The starting design is a nanobody that rests its three CDR loops against a DUF2249 domain-containing protein from Xanthomonadaceae, mostly on a helical surface.

Target sequence: MRIRLDLRHLPPPEPMERILDALSTLAPGQWLDASTPMRPLPLWSLLGRDGFAWRLLEDAPGHARMAIWQRGDAAASVSVEASAPP

Starting nanobody: QVQLQESGGGLVQAGGSLRLSCAASGTLSRIRSTGWYRQAPGKERELVASIFGNGNTEYADSVKGRFTISRDNAKNTVYLQMNSLKPEDTAVYYCAVEKYNLFNLDRNIYYWGQGTQVTVSS

In silico complex, binder last:
């Protein structure tokens, strides 16, 4: 199940705050589809550390879009693949 | 910003049971885990059990099969059911909430309760 967050209109640090809050409650079969104004570079090491998988879906000026799910969650991974742009 | 109120400690005979409670209040966003730690006199504080946002749990080897951590999200309360208690379990038990740190993602912030004494007599 996709959880869509469009955070591009929010000033720092609110996009990061919203992503971290969503991650703290992410359930099996769910994945986070987040859009931020800039790539949240400090987030990547946290995701690896805490057992999340992630994929950058879009990376353009003003729009970083990423999928985040729990590593090993096959249902979420399949859903990401079905929804990701080519 | 997080206040933790522990309860349920006390004196119990070996082989007995106790249930600890930790009620959390304040700013409860971005919680990575809630857990129980214990410290016996002359020893370092050690992890007993943790529960994470996704429901996964971790236990110290010394308590596996005897202790169970659980959570009631409606009450923002975490419990530690302690069965088959031994004199070696005698310690002050602390509840801790671990939050992600917005300003340093490499170092989480911990909030601690005041501790509750558990004494197991032989």
């Amino acid at each position: 199940m996709r959880i869509r967050l469009d955070l591009r209109h929010l000033p720092p640090p609110e996009p990061m705050e919203r992503i971290l809050d969503a991650l703290s409650t992410l359930a099996p079969g769910q994945w986070l589809d987040a859009s931020t104004p800039m790539r949240p570079l400090p987030l990547w090491s946290l995701l690896g550390r805490d057992g999340f998988a992630w994929r950058l879906l879009e990376d353009a000026p003003g729009h970083a879009r990423m999928a985040i799910w729990q590593r090993g969650d096959a249902a979420a991974s399949v859903s990401v693949e079905a929804s990701a742009p080519p | 910003q997080v206040q933790l109120q522990e309860s349920g400690g006390g004196l119990v005979q070996a082989g007995g049971s106790l249930r600890l409670s930790c009620a959390a209040s304040g700013t409860l966003s971005r919680i990575r885990s809630t857990g129980w730690y214990r410290q016996a006199p002359g020893k370092e504080r050690e992890l007993v059990a943790s529960i994470f946002g996704n429901g996964n749990t971790e236990y110290a080897d010394s308590v596996k099969g005897r202790f169970t951590i659980s959570r009631d999200n409606a009450k923002n309360t975490v419990y530690l059911q302690m069965n088959s208690l031994k004199p070696e379990d005698t310690a002050v038990y602390y509840c801790a909430v671990e939050k992600y740190n917005l300003f340093n993602l490499d170092r989480n912030i911990y909030y601690w309760g005041q501790g509750t004494q558990v004494t197991v007599s032989s």

Residues are numbered sequentially along each chain, not by an antibody numbering scheme. From CDR1, Arg30 lies against the target's Glu17, Leu20 and Asp21, with a salt bridge to Glu17 and a backbone hydrogen bond to Asp21. Its neighbour Arg32 pairs with the target's Asp50, which also brings it near the like charge of Arg49. In CDR2, Asn54 leans on the target's Gln70.

CDR3 supplies mainly hydrophobic packing. Tyr100 covers the target's Leu20 and Leu46 and hydrogen bonds to Asp50, while Leu102 meets the target's Met16 and Glu17. Leu105 sits on the target's Met16, Pro42 and Leu46 and makes a backbone hydrogen bond to Arg49.

All structures and outcomes here are computed rather than measured, with each mutation's effect inferred from how a predictive model rates the interface. Mutations are always in the nanobody, and each trial is built on and compared with the best design so far, the incumbent.

Trial 1, p.Ser29Arg, leaves the modelled interaction about as strong as before. Ser29 in CDR1 only grazes the target's Asp21, whereas arginine lies against Glu17 and Asp21 and forms a salt bridge with Glu17. A positive charge suits this acidic patch, but the nanobody's Arg30 loses its packing on Asp21. The two arginines may be competing for the same partners. The starting design stays.

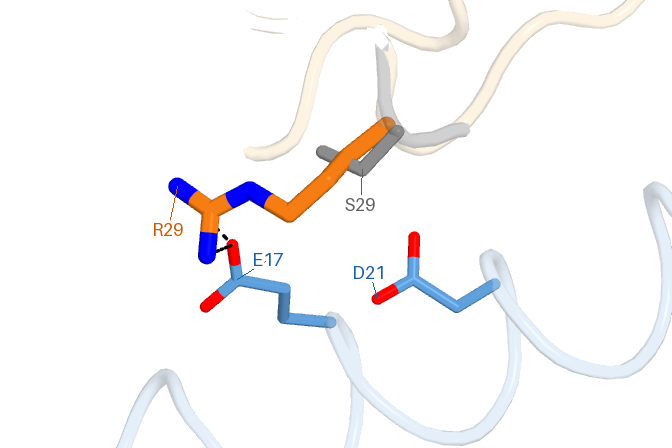
Close-up of p.Ser29Arg with the target's Glu17 and Asp21, showing the old side chain in gray, the new one in orange and target residues in blue. In every panel, a dashed line is a polar contact in that particular model; some don't hold up in repeat predictions, and the text doesn't count them.

In trial 2, p.Ser29Trp makes the design far less likely to bind, by the model. Serine's light touch on the target's Asp21 gives way to a complex that cannot be placed reliably, so there are no new contacts to read. Arginine is accommodated here, which suggests that the trouble is a broad, rigid ring beside an acidic surface, rather than length alone.

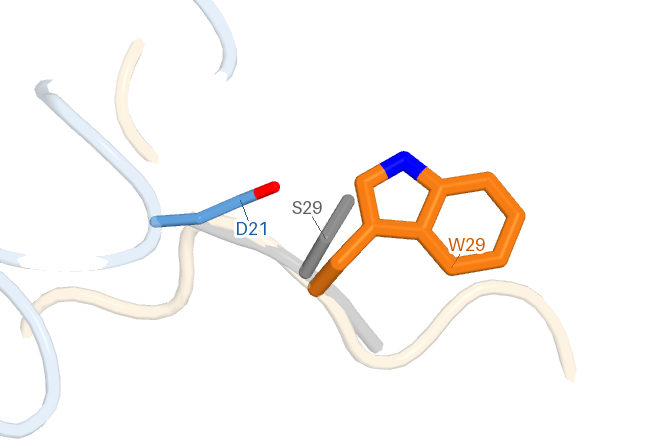
Position 29 in p.Ser29Trp, shown with the target's Asp21.

Trial 3 combines p.Ser29Arg + p.Gly53Lys and underperforms by a wide margin in silico. Ser29 and the CDR2 residue Gly53 start out just brushing the target's Asp21 and Ser24, respectively, and with both replaced the model finds no dependable binding arrangement. Since Arg29 alone is neutral, suspicion falls on the lysine or on the combination.

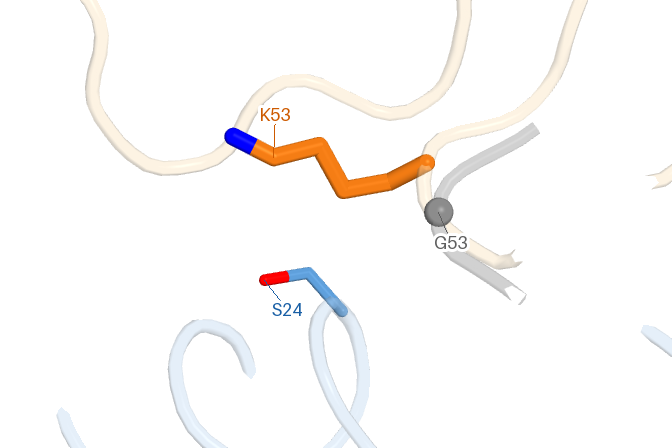
The p.Gly53Lys mutation with the target's Ser24.

With p.Asp106Glu, trial 4 performs on a par with the incumbent in silico. Asp106 in CDR3 is at the fringe of the target's Ser45 and Arg49, and glutamate keeps only a faint contact with Arg49. The longer side chain preserves the charge but finds no salt bridge, and the mutation is not kept.

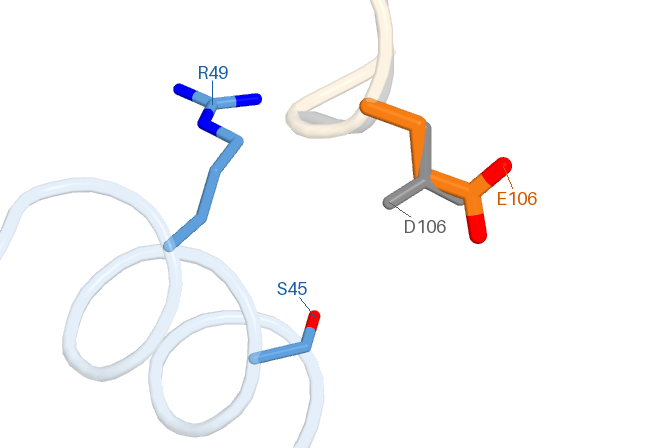
The p.Asp106Glu mutation beside the target's Ser45 and Arg49.

Trial 5 introduces p.Asn108Asp, and the modelled interaction gets stronger. Asn108 in CDR3 scarcely reaches the target's Arg49, but aspartate, nearly the same shape and negatively charged, forms a salt bridge with it. The nanobody's Arg32 now packs against Arg49 too, perhaps because the acid eases the repulsion between them. Its Phe103 also settles on the target's Pro13, while Leu105 gives up the backbone hydrogen bond to Arg49. This design becomes the incumbent.

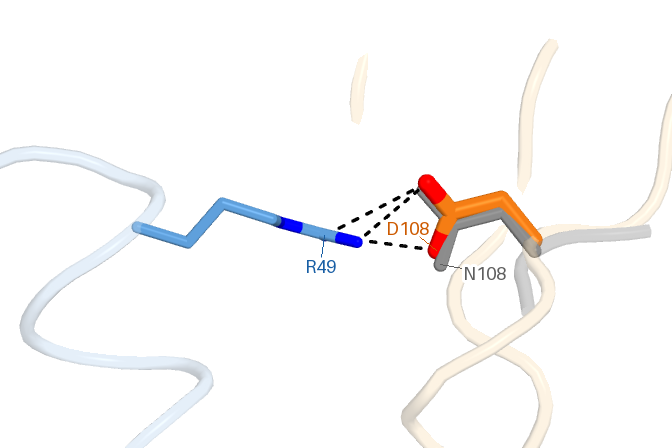
Position 108 in p.Asn108Asp, shown with the target's Arg49.

After p.Leu105Tyr in trial 6, the design is much less likely to bind, by the model. Leucine fits against a nonpolar patch formed by the target's Met16, Pro42 and Leu46, and with tyrosine no credible pose emerges. A larger, flat ring tipped with a hydroxyl probably cannot use the same space.

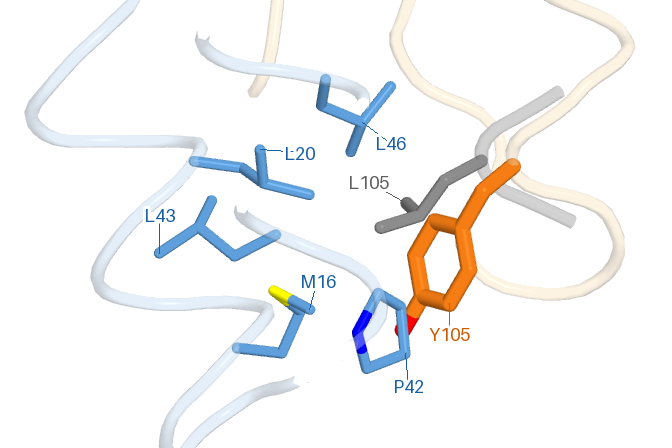
The p.Leu105Tyr mutation among the target's Met16, Leu20, Pro42, Leu43 and Leu46.

Trial 7 returns to p.Ser29Arg, now alongside Asp108, and it underperforms in silico. Where serine hardly meets the target's Asp21, arginine forms salt bridges with both Glu17 and Asp21 and packs on Glu17. However, the nanobody's Phe103 comes off the target's Pro13, so the gain in CDR1 may come at the expense of CDR3. A mutation that is neutral in one background can be costly in another, even while adding salt bridges.

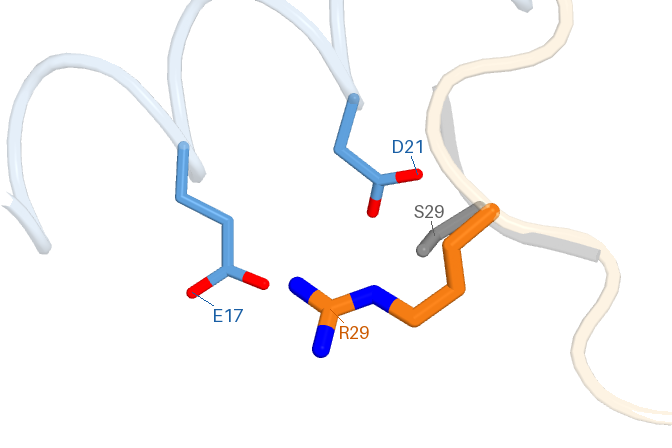
The p.Ser29Arg mutation with the target's Glu17 and Asp21.

In trial 8, p.Leu102Val outperforms the incumbent in silico. Leucine and valine both pack on the target's Pro13, Met16 and Glu17, and the nanobody's Arg30 actually loses its salt bridge to Glu17. These contacts do not explain the gain, though the shorter side chain may let CDR3 sit more comfortably where the target's loop meets its helix. Val102 joins Asp108 in the incumbent.

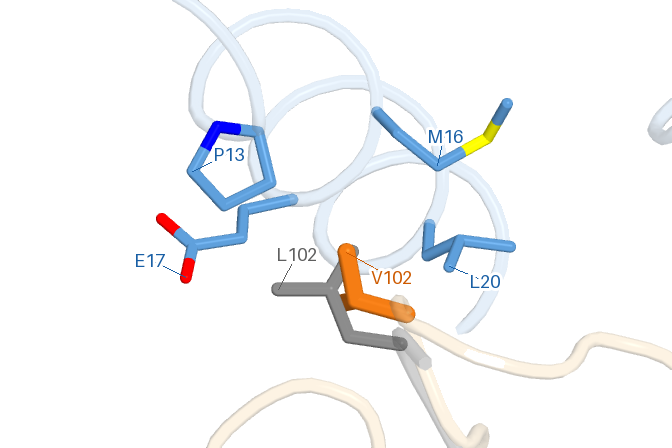
The p.Leu102Val mutation with the target's Pro13, Met16, Glu17 and Leu20.

Trial 9 tests p.Gly53His, and the design is about as likely to bind as before, by the model. Histidine turns glycine's marginal contact with the target's Ser24 into real packing, but the nanobody's Arg30 loses its backbone hydrogen bond to Asp21. The two changes may cancel, and the incumbent keeps glycine.

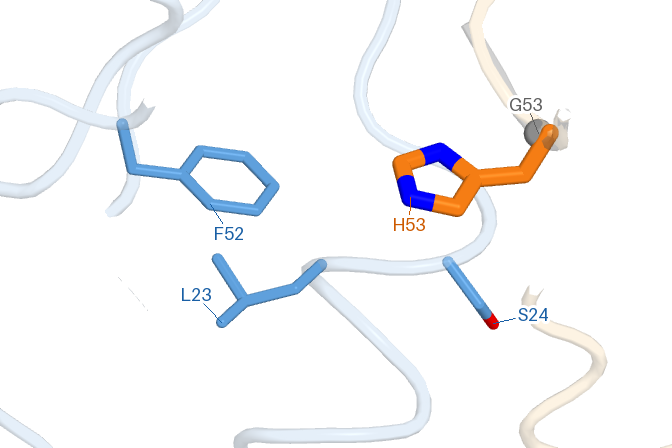
The p.Gly53His mutation near the target's Leu23, Ser24 and Phe52.

The modelled interaction gets much weaker in trial 10, with p.Gly53Lys alone. Like histidine, lysine packs on the target's Ser24, which glycine only skims, so the contacts do not account for the difference. One possibility is that a flexible, positively charged chain lacks a suitable partner here. Lysine is evidently enough to do damage by itself, which makes it the likely culprit in trial 3.

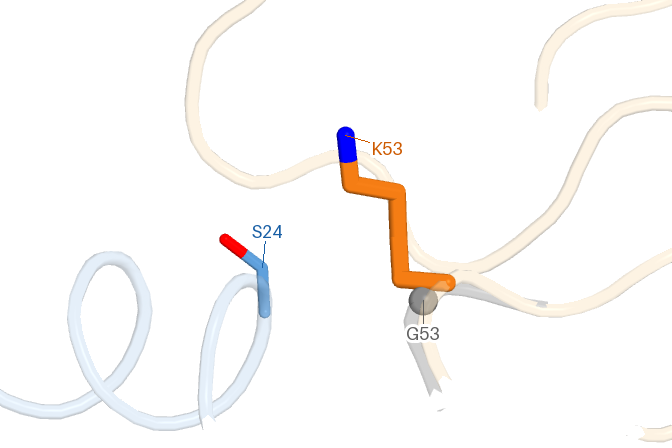
Position 53 in p.Gly53Lys, shown with the target's Ser24.

Trial 11, p.Asn54Leu, yields a design less likely to bind, by the model. Asparagine packs on the target's Gln70, and leucine keeps that contact while adding Phe52, both on the target's strands. The extra hydrophobic contact brings no net benefit, perhaps because a polar amide is a better neighbour for glutamine or better suits the CDR2 turn. Asn54 stays.

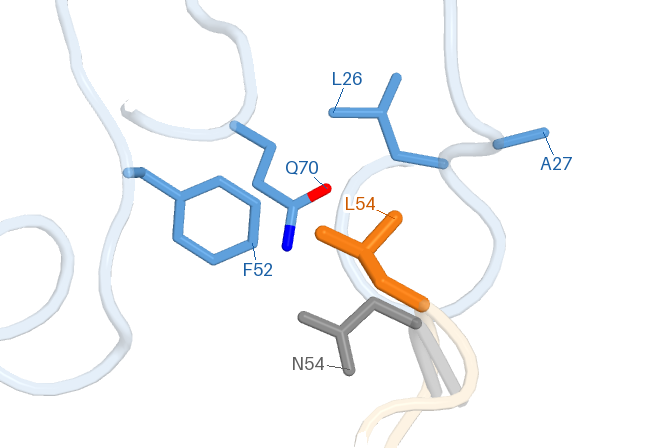
The p.Asn54Leu mutation with the target's Leu26, Ala27, Phe52 and Gln70.

With p.Asp108Ala in trial 12, the modelled interaction gets weaker. Alanine cannot make the salt bridge to the target's Arg49 and has no lasting contact of its own. The nanobody's Arg32 stops packing on Arg49, and Leu105 regains its backbone hydrogen bond there. This largely reverses trial 5 and supports the inference that the negative charge is what helps.

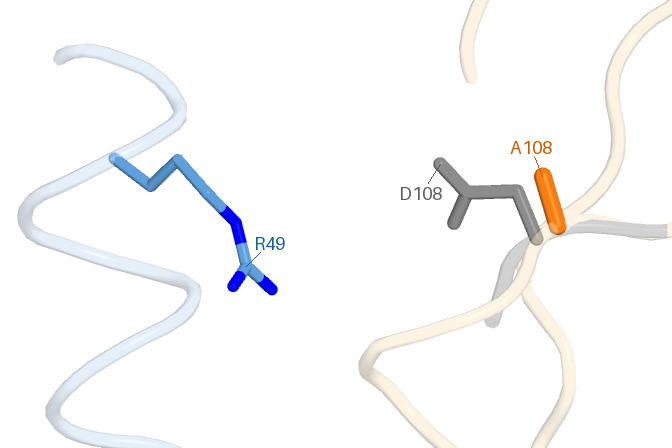
The p.Asp108Ala mutation beside the target's Arg49.

Trial 13 makes the conservative mutation p.Val102Ile and underperforms in silico. Isoleucine keeps valine's contacts with the target's Pro13 and Glu17 but trades Met16 for Leu20. Losing Met16 cannot be the general explanation, because leucine retains it and still trails valine. Both are one carbon larger than valine, which suggests a site that prefers a compact side chain.

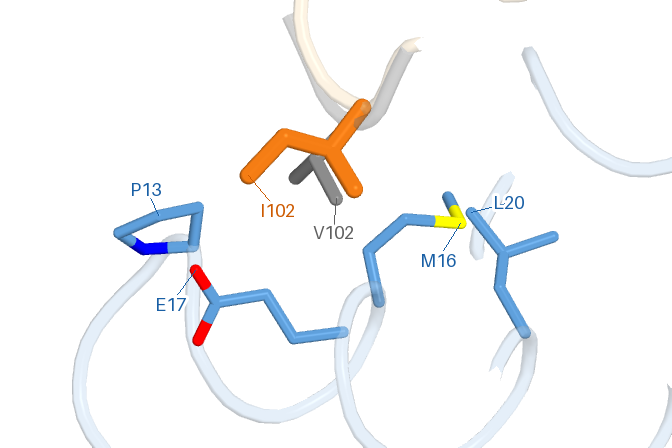
The p.Val102Ile mutation with the target's Pro13, Met16, Glu17 and Leu20.

In trial 14, p.Val102Tyr + p.Leu105Ile leaves the design far less likely to bind, by the model. In the incumbent, Val102 covers the target's Pro13, Met16 and Glu17, and Leu105 covers Met16, Pro42, Leu43 and Leu46. The double mutant has no trustworthy docked position. Tyrosine may overfill one site and isoleucine's different branching may misfit the other, but neither is tested alone, so the blame cannot be divided.

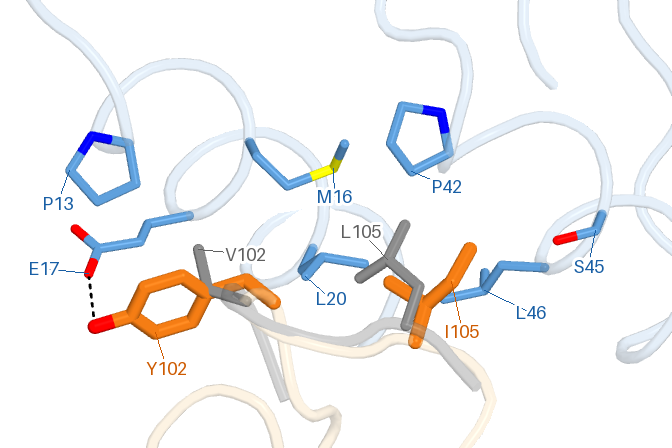
The mutations p.Val102Tyr + p.Leu105Ile with the target's Pro13, Met16, Glu17, Leu20, Pro42, Ser45 and Leu46.

Trial 15 pairs p.Gly53His + p.Glu58Asn, and the modelled interaction gets stronger. Replacing a glycine that hardly reaches the target, His53 packs on Ser24 and this time on Phe52 as well, a natural partner for its ring. The nanobody's Arg30 again loses its backbone hydrogen bond to Asp21. Position 58 in CDR2 has no stable target contact as either glutamate or asparagine.

Histidine alone is neutral on the same incumbent, so Asn58 appears to contribute indirectly, perhaps by removing a negative charge or adjusting the loop. Whether it would help without histidine is unknown. Both mutations are carried forward.

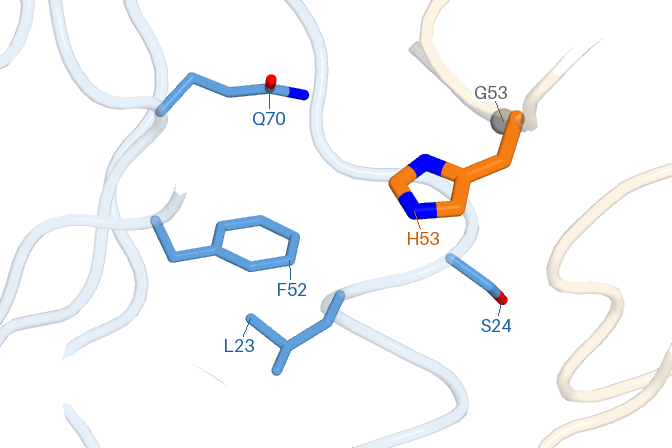
The p.Gly53His mutation with the target's Leu23, Ser24, Phe52 and Gln70.

With p.Leu105Arg, trial 16 underperforms badly in silico. Arginine keeps leucine's packing on the target's Pro42 and Leu46 and makes a backbone hydrogen bond to Arg49, but it loses Met16 and Leu43. Elsewhere, the nanobody's Arg30 recovers its backbone hydrogen bond to Asp21, and Tyr100 packs on the target's Asp50. These gains probably cannot offset putting a charge on a nonpolar patch near another arginine. As with tyrosine, a larger and more polar side chain seems ill suited here.

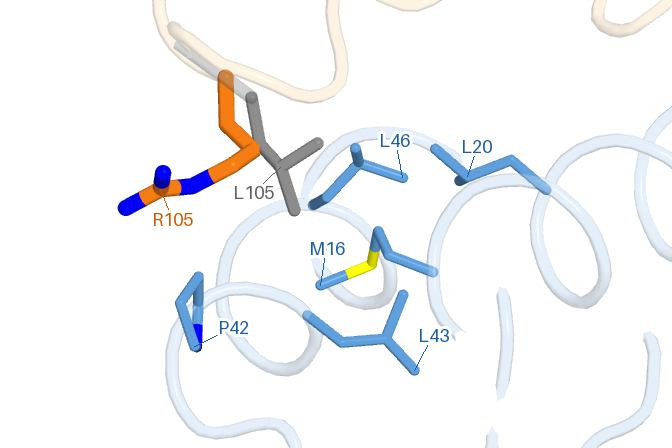
The p.Leu105Arg mutation among the target's Met16, Leu20, Pro42, Leu43 and Leu46.

Trial 17 applies p.His53Gly + p.Asp108Pro, and the modelled interaction gets far weaker. Glycine gives up histidine's packing on the target's Ser24 and Phe52, merely brushing Ser24 and Leu26. Proline loses aspartate's salt bridge to Arg49, makes no steady contact and may also constrain CDR3.

The nanobody's Asn54 loses the hydrogen bond to Gln70 that it has in the incumbent, and Arg32 moves away from the target's Arg49, shedding both packing and repulsion. Asp106 takes over as the salt bridge partner of Arg49, and Arg30 regains its backbone hydrogen bond to Asp21, but this does not rescue the design. Either mutation could contribute to the loss.

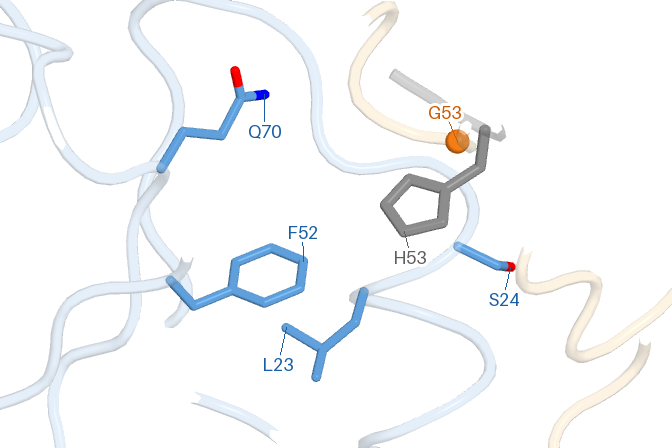
The p.His53Gly mutation with the target's Leu23, Ser24, Phe52 and Gln70.

The best design overall is that of trial 15, carrying p.Gly53His + p.Glu58Asn + p.Leu102Val + p.Asn108Asp. Its interface is predicted with confidence, and by the model it is far more likely to bind than the starting design.

Final nanobody: QVQLQESGGGLVQAGGSLRLSCAASGTLSRIRSTGWYRQAPGKERELVASIFHNGNTNYADSVKGRFTISRDNAKNTVYLQMNSLKPEDTAVYYCAVEKYNVFNLDRDIYYWGQGTQVTVSS

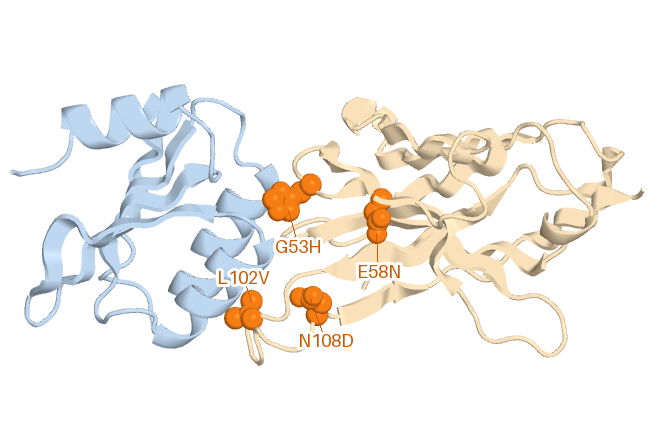
The whole final complex, with the target in pale blue, the nanobody in pale orange and side chains that differ from the start as orange spheres.

For this target, the predictions favor a closely fitted hydrophobic CDR3 with well-placed charges around it. They favor leucine at nanobody position 105, over the target's Met16, Pro42, Leu43 and Leu46, and a compact valine at 102, against Pro13, Met16 and Glu17. An acid at 108 is preferred as the partner for the target's Arg49. In CDR2, the preference is for histidine at 53 against the target's Ser24 and Phe52, accompanied by Asn58, and for a polar asparagine at 54 beside Gln70.

The nanobody's Arg30 on Glu17, Leu20 and Asp21, Arg32 on Asp50, Tyr100 on Leu20, Leu46 and Asp50, and Phe103 on Pro13 complete the modelled interface, although no trial tests alternatives to them.

The predictions argue against tyrosine or arginine at 105, larger aliphatic residues at 102, lysine at 53, leucine at 54 and removing the charge at 108. At 29, they favor keeping serine over tryptophan and, once Asp108 is present, over arginine. Throughout, they favor side chains whose size and charge fit the site over those that simply add contacts.